The target was a DUF4258 domain-containing protein from Candidatus Woesebacteria, or possibly one domain of it. Its site spanned strands, helices and loops, mixing charged and hydrophobic side chains. The binder was a nanobody, numbered sequentially along its chain. All structures and effects on binding were computed, not measured.

Target sequence: MFTYTKHALLKKRVLKELGWDINKKLIEKTVSKPIRVDEDLGQIEKVFIANQLVNKKHVLRIVYKKVKNSVVIITFYVARRERYEI

Starting nanobody, the initial working design: QVQLQESGGGLVQAGGSLKLSCTASGLTSGLEEMGWFRQIARKKREFVASILVMFGVRNYLDSVKGRFIISRDDAKNTLYLQMNSLKPEDTAVYYCAALRGLGLGPDGDEFDYWGQGTQVTVSS

Structure prediction before any mutation:
């Protein structure tokens, strides 16, 4: 079960208006079947970052946490793949 | 616009520590991510560490994990990089960088603002 922060929903809407269609289906697929998962160990709650290529040059990074039976999508962004050695 | 000013670079022996600072000024509201990059001589600039401003989520280059600690003071608009257990291969010009949220260009991935850099030299 996926839930989204207000920030994540706003970012999704605004990016679509700018020509980036990062919809819920793609986000949830990326969390379910990422090419790599990174972890932020400095948080009180464990925070995970799911990675997936969206084209030859770019990686989609989904920042999420696990809360009991749910995955909470905190935010996401697109970056150049070489920044993360993917 | 945003201006970034680094400080804290210098000469240190291997095994030593340095703490870099980066103060952001100007239109700093809406910054989504801040980070550190470095330019090793005759190499491309490489990512070192970043922090998501709102959420505190941090990322590190694998070779600096456990040695470098990124942090941010919201009240001072200042980003820090604590560099411990320094090695000669950490010698580089270190650049502070910032990404404004919703201002992403067509590529959606490049940091928008950069400092002038601060030299870190680690002697053996």

The first mutant was V57F/L102R. In the binder's CDR2, V57 lay against target D40 and I49, while L102 in CDR3 touched target V14. Introducing the pair sharply lowered predicted affinity, and the model found no reliable placement for the binder. Extra bulk or charge may have spoiled a close fit.

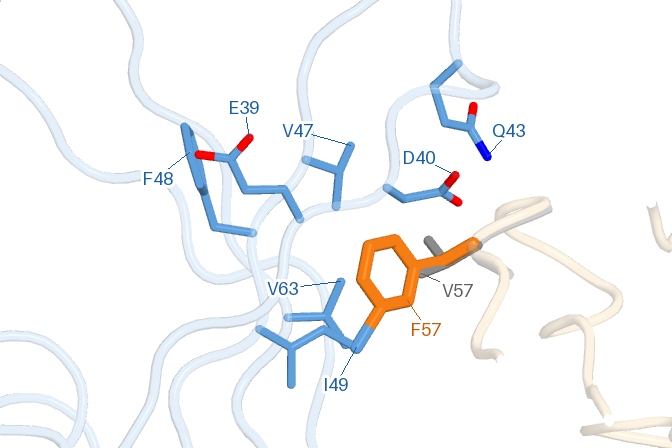
V57F near target D40, V47 and I49, with the old side chain gray, the new one orange and target residues blue. Dashes in these pictures mark polar contacts in a single prediction; the description keeps to bonds found in a majority of the models.

P106D/F111W altered CDR3, where P106 grazed target W20 and F111 rested against target R83. This variant was dropped, with far weaker predicted binding and an uncertain pose. The new charge or the larger ring could have been responsible.

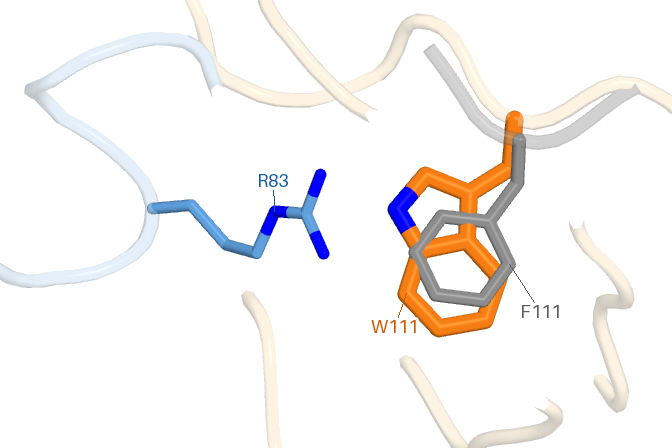
F111W beside target R83, overlaid on the earlier design's pose.

D109I/E110W replaced two CDR3 acids. D109 touched target A79 and hydrogen-bonded to the backbone of target R80, whose side chain formed a salt bridge with E110. In predicted binding, this was a long step backward, leaving no dependable pose. Hydrophobic side chains probably suited this basic patch poorly.

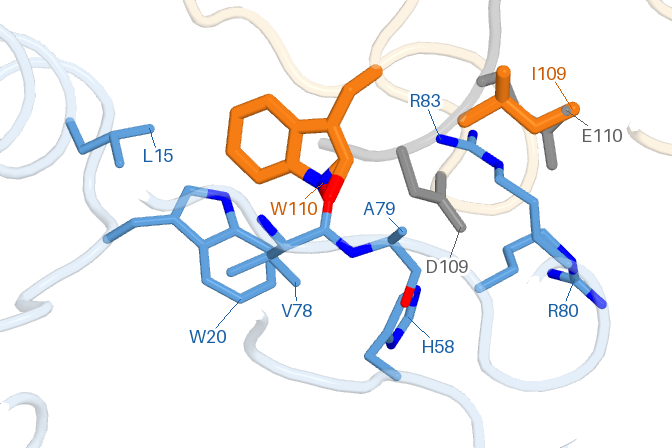
D109I/E110W near target A79, R80 and R83.

F55L changed a CDR2 residue that nestled against target H7, I74 and T75 and made a backbone hydrogen bond to target Q43. It was expected to weaken binding greatly, and the binder's position became uncertain. Leucine kept the hydrophobicity, so the ring's size and flatness probably mattered.

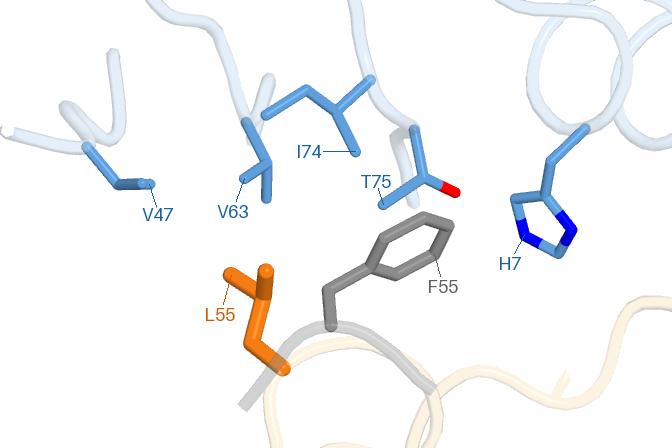
F55L among target H7, I74 and T75.

F55E put an acid in place of the same ring. The variant probably bound worse, according to the model, and had no settled pose. Loss of aromatic packing again seemed likely, though the contacts did not explain why glutamate cost less than leucine.

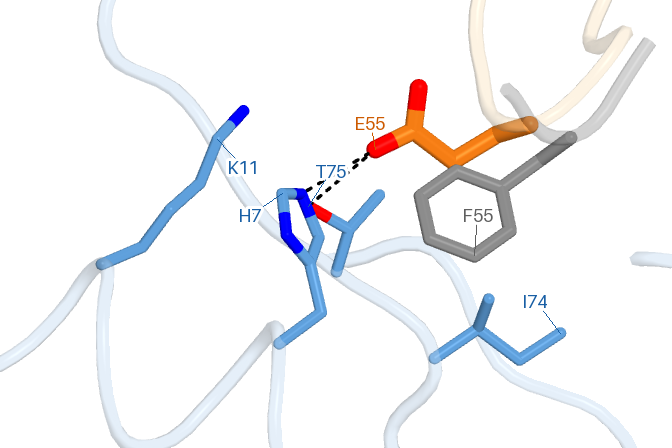
F55E near target H7, K11, I74 and T75.

N59M replaced a CDR2 asparagine that hydrogen-bonded to target R61 and leaned on target Y84. Introducing it lowered predicted affinity steeply, and no convincing complex emerged. Methionine hydrogen-bonds poorly, which suggested that this position needed a polar group.

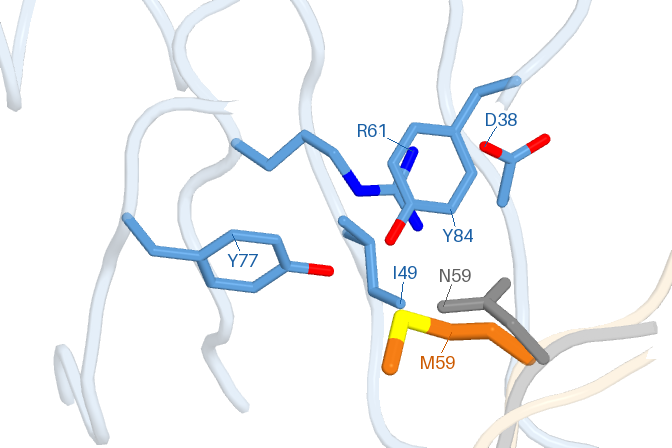
N59M near target R61, Y77 and Y84.

E33A/M54H changed E33 in CDR1, salt-bridged to target R83, and M54 in CDR2, which brushed target H7. The variant was rejected, with much poorer computed binding and no trustworthy pose. Losing the charge pair was a plausible cause, though histidine may have contributed.

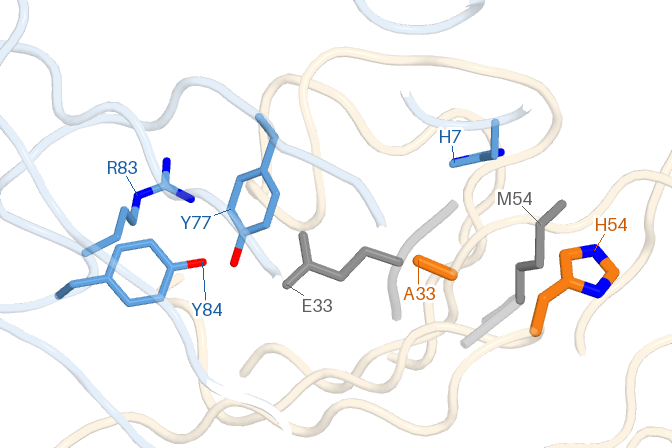
E33A/M54H near target H7 and R83.

G56D added a side chain in CDR2, where the glycine's backbone hydrogen-bonded to target Q43. For predicted binding, it was a step down from the working design. The bond survived, and binder L104 gained contact with target W20, so the contacts did not explain the loss. The loop may have needed glycine's conformational freedom.

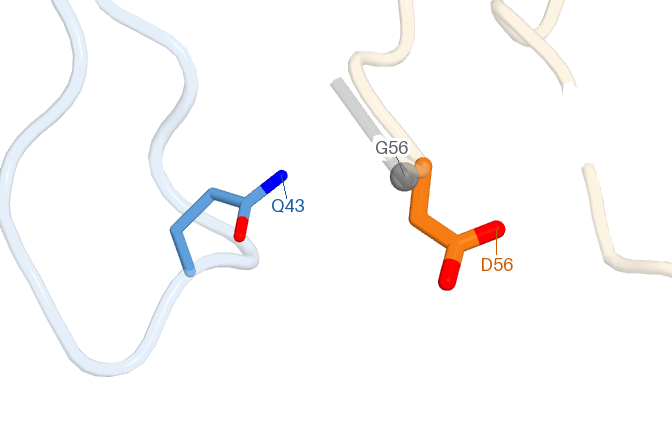
G56D beside target Q43.

F55G/G56W removed the ring lying on target H7, I74 and T75 and put a larger one at the neighboring glycine. It was expected to weaken binding, and its pose was unresolved. Tryptophan one position along apparently could not stand in for phenylalanine.

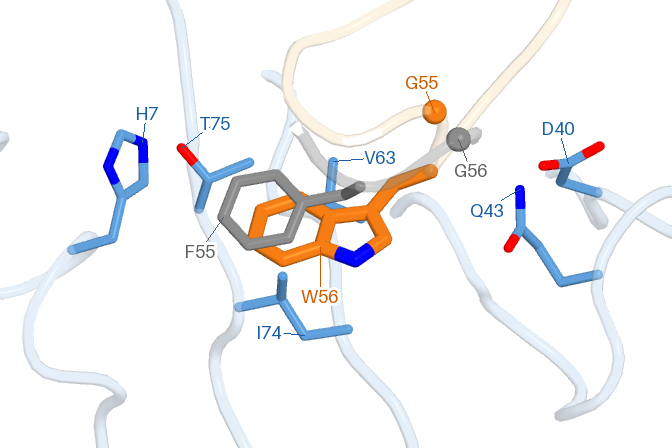
F55G/G56W near target H7, Q43, I74 and T75.

F55N/D107T exchanged that same ring for an amide and altered D107 in CDR3, whose backbone hydrogen-bonded to target H58. The variant probably bound far worse, by the model's estimate, and lacked a reliable pose. This fitted a need for F55, although the share of D107T was unknown.

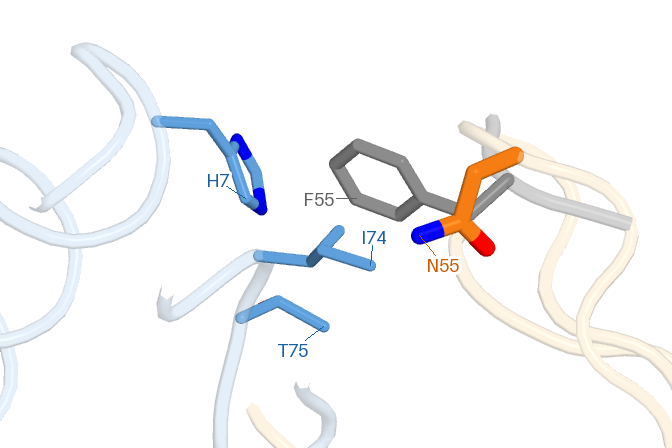
F55N near target H7, I74 and T75.

E32Q/V57Y neutralized a CDR1 acid paired with target K11 and enlarged the valine lying on target D40 and I49. Introducing both greatly reduced predicted affinity and left the placement in doubt. As with V57F, a ring may have crowded the site, but neither was tested alone.

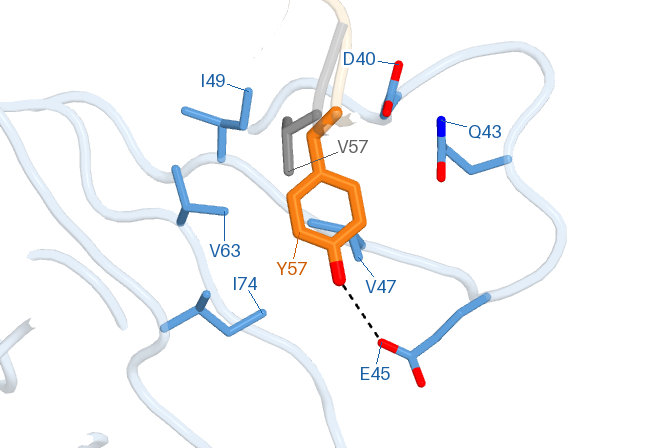
V57Y near target D40, V47 and I49.

R58T/G105R altered two loops. In CDR2, R58 held target D40 by a salt bridge and a backbone hydrogen bond, and also lay against target G42 and bonded to its backbone; G105 in CDR3 skimmed target W20. With better predicted binding, this variant became the working design. T58 retained only the backbone bond to D40, and R105 found no lasting partner. Binder N59 traded target R61 for the backbone of target R83, while binder E110 gained a bond to the target's R80 backbone. The binder may have settled more favorably, though neither mutation could be credited separately.

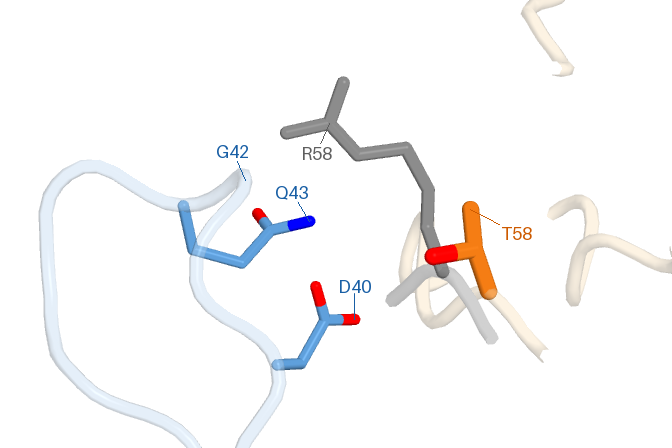
R58T near target D40, G42 and Q43.

N59H replaced the asparagine that now bonded to the target's R83 backbone and touched target Y84. In computed binding it improved on the working design, and it was carried forward. H59 preserved both contacts, although binder G56 lost its bond to target Q43. Unlike methionine, histidine offered a good hydrogen-bond donor, and its flat ring may have fitted Y84 better.

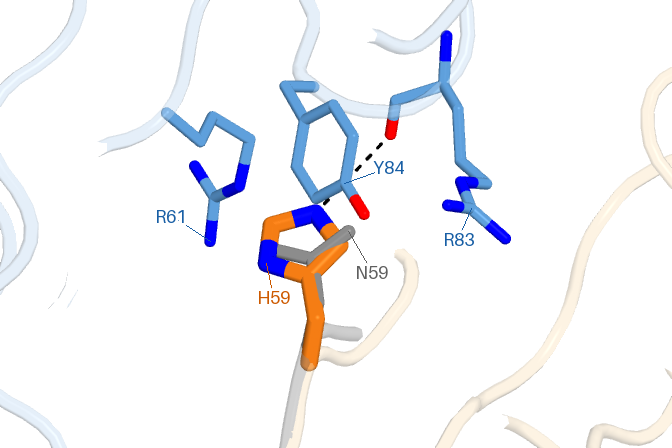
N59H near target R61, R83 and Y84.

E32R/G101T reversed the charge paired with target K11 and changed a CDR3 glycine that had no persistent target contact. It was expected to weaken binding. R32 merely grazed target H7, and T101 remained unengaged. Binder L104 shifted from target V78 to L15 and L18, and binder D62 gained a backbone bond to target E85. Charge repulsion or a displaced CDR3 might have explained the loss.

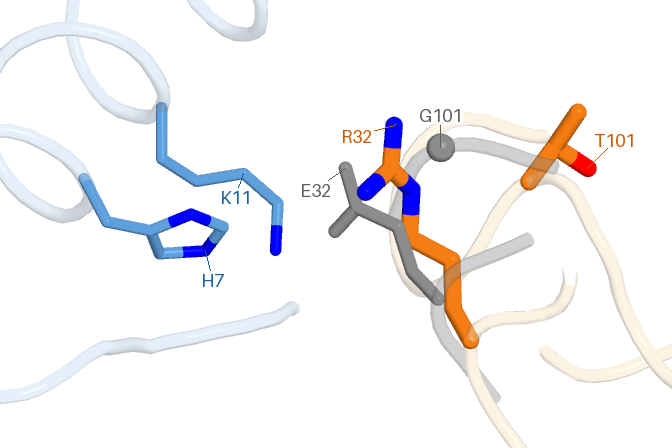
E32R/G101T with target H7 and K11.

E32D/F55L shortened the acid facing target K11 and again replaced the ring on target H7, I74 and T75. The model indicated that this variant probably bound much worse, and could not place it securely. F55L alone had been similarly costly, so little could be learned about E32D.

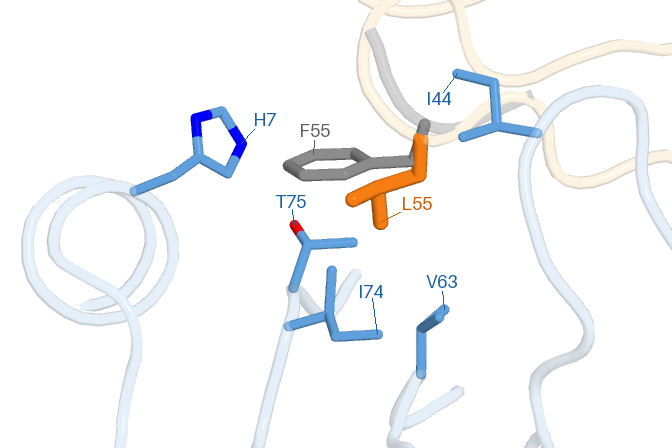
F55L near target H7, I74 and T75, overlaid on the earlier design's pose.

F55L/L104V combined the same ring replacement with a change in CDR3, where L104 lay on target V78 and A79 and made a backbone hydrogen bond to target W20. Introducing them markedly lowered predicted affinity. V104 kept those contacts and added a backbone-to-backbone bond with V78, but L55 reached only target I74. Lost packing on H7 and T75 was the likelier cause.

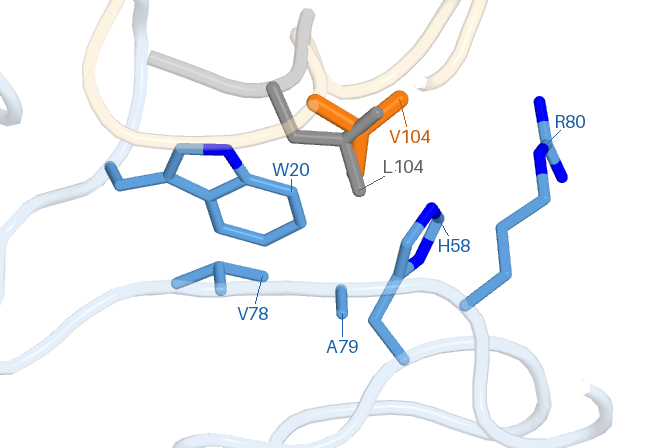
L104V near target W20, V78 and A79.

L99A/L104V paired the same valine substitution with a change at L99, a CDR3 residue with no sustained target contact. This variant was predicted to bind better and became the working design. A99 stayed unengaged; V104 lost the W20 bond but packed on target V78 and A79 and paired with the V78 backbone. Binder P106 met target L18, and binder G56 and D62 made backbone bonds to target Q43 and E85, respectively. The contacts of binder E32 with target K11 and binder L52 with target Y77 disappeared. Valine's preference for extended backbones may have helped strand pairing, though L99A could also have contributed.

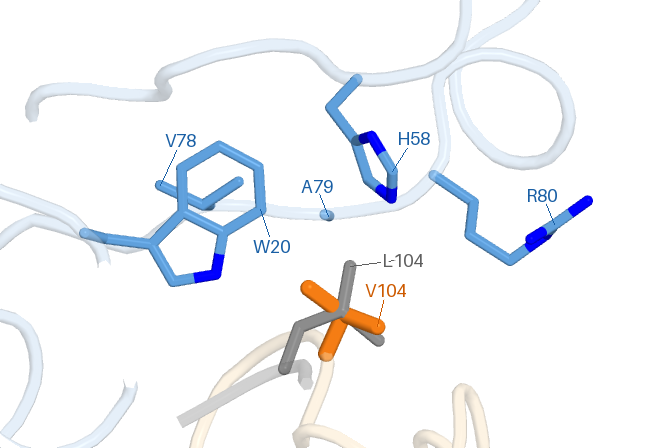
L104V with target W20, H58, V78, A79 and R80.

F111D placed an acid where the CDR3 ring rested against target R83. In predicted binding it fell far behind the working design, with no credible pose. Despite the complementary charge, aspartate apparently could not replace a ring lying against the arginine.

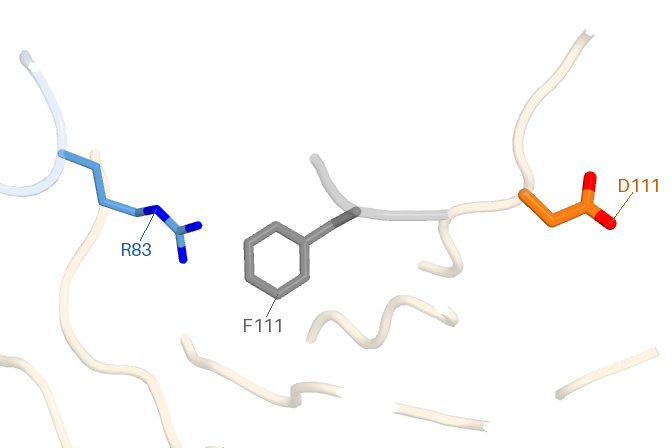
F111D beside target R83, overlaid on the earlier design's pose.

The best design overall carried R58T/N59H/L99A/L104V/G105R. It was predicted to bind far better than the starting nanobody, with a confidently modelled interface.

Final sequence: QVQLQESGGGLVQAGGSLKLSCTASGLTSGLEEMGWFRQIARKKREFVASILVMFGVTHYLDSVKGRFIISRDDAKNTLYLQMNSLKPEDTAVYYCAAARGLGVRPDGDEFDYWGQGTQVTVSS

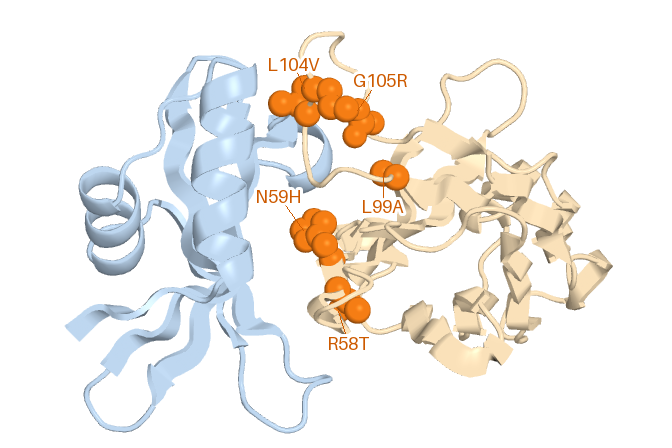
The final complex, with the target pale blue, the binder pale orange and side chains differing from the start as orange spheres.

The predictions favored phenylalanine at binder position 55, against target H7, I74 and T75, followed by glycine at 56 and a compact valine at 57 on target D40 and I49. Binder position 59 suited a polar ring that could touch target Y84 and bond to the R83 backbone. Target R83 was best surrounded by binder F47 and F111 and the acids E33 and E110. Threonine at binder position 58 and valine at 104, bonded to target D40 and the V78 backbone, were favored in combination with other mutations.

The single changes to avoid were loss of the ring at binder 55, an acid at 56 or 111, and methionine at 59. Paired mutants argued less directly against rings at 57 and removal of the acids facing target R80 and R83. The salt bridges to target D40 and K11 were both absent from the best design, so the predictions appeared to favor close packing and backbone hydrogen bonding over keeping every charge pair.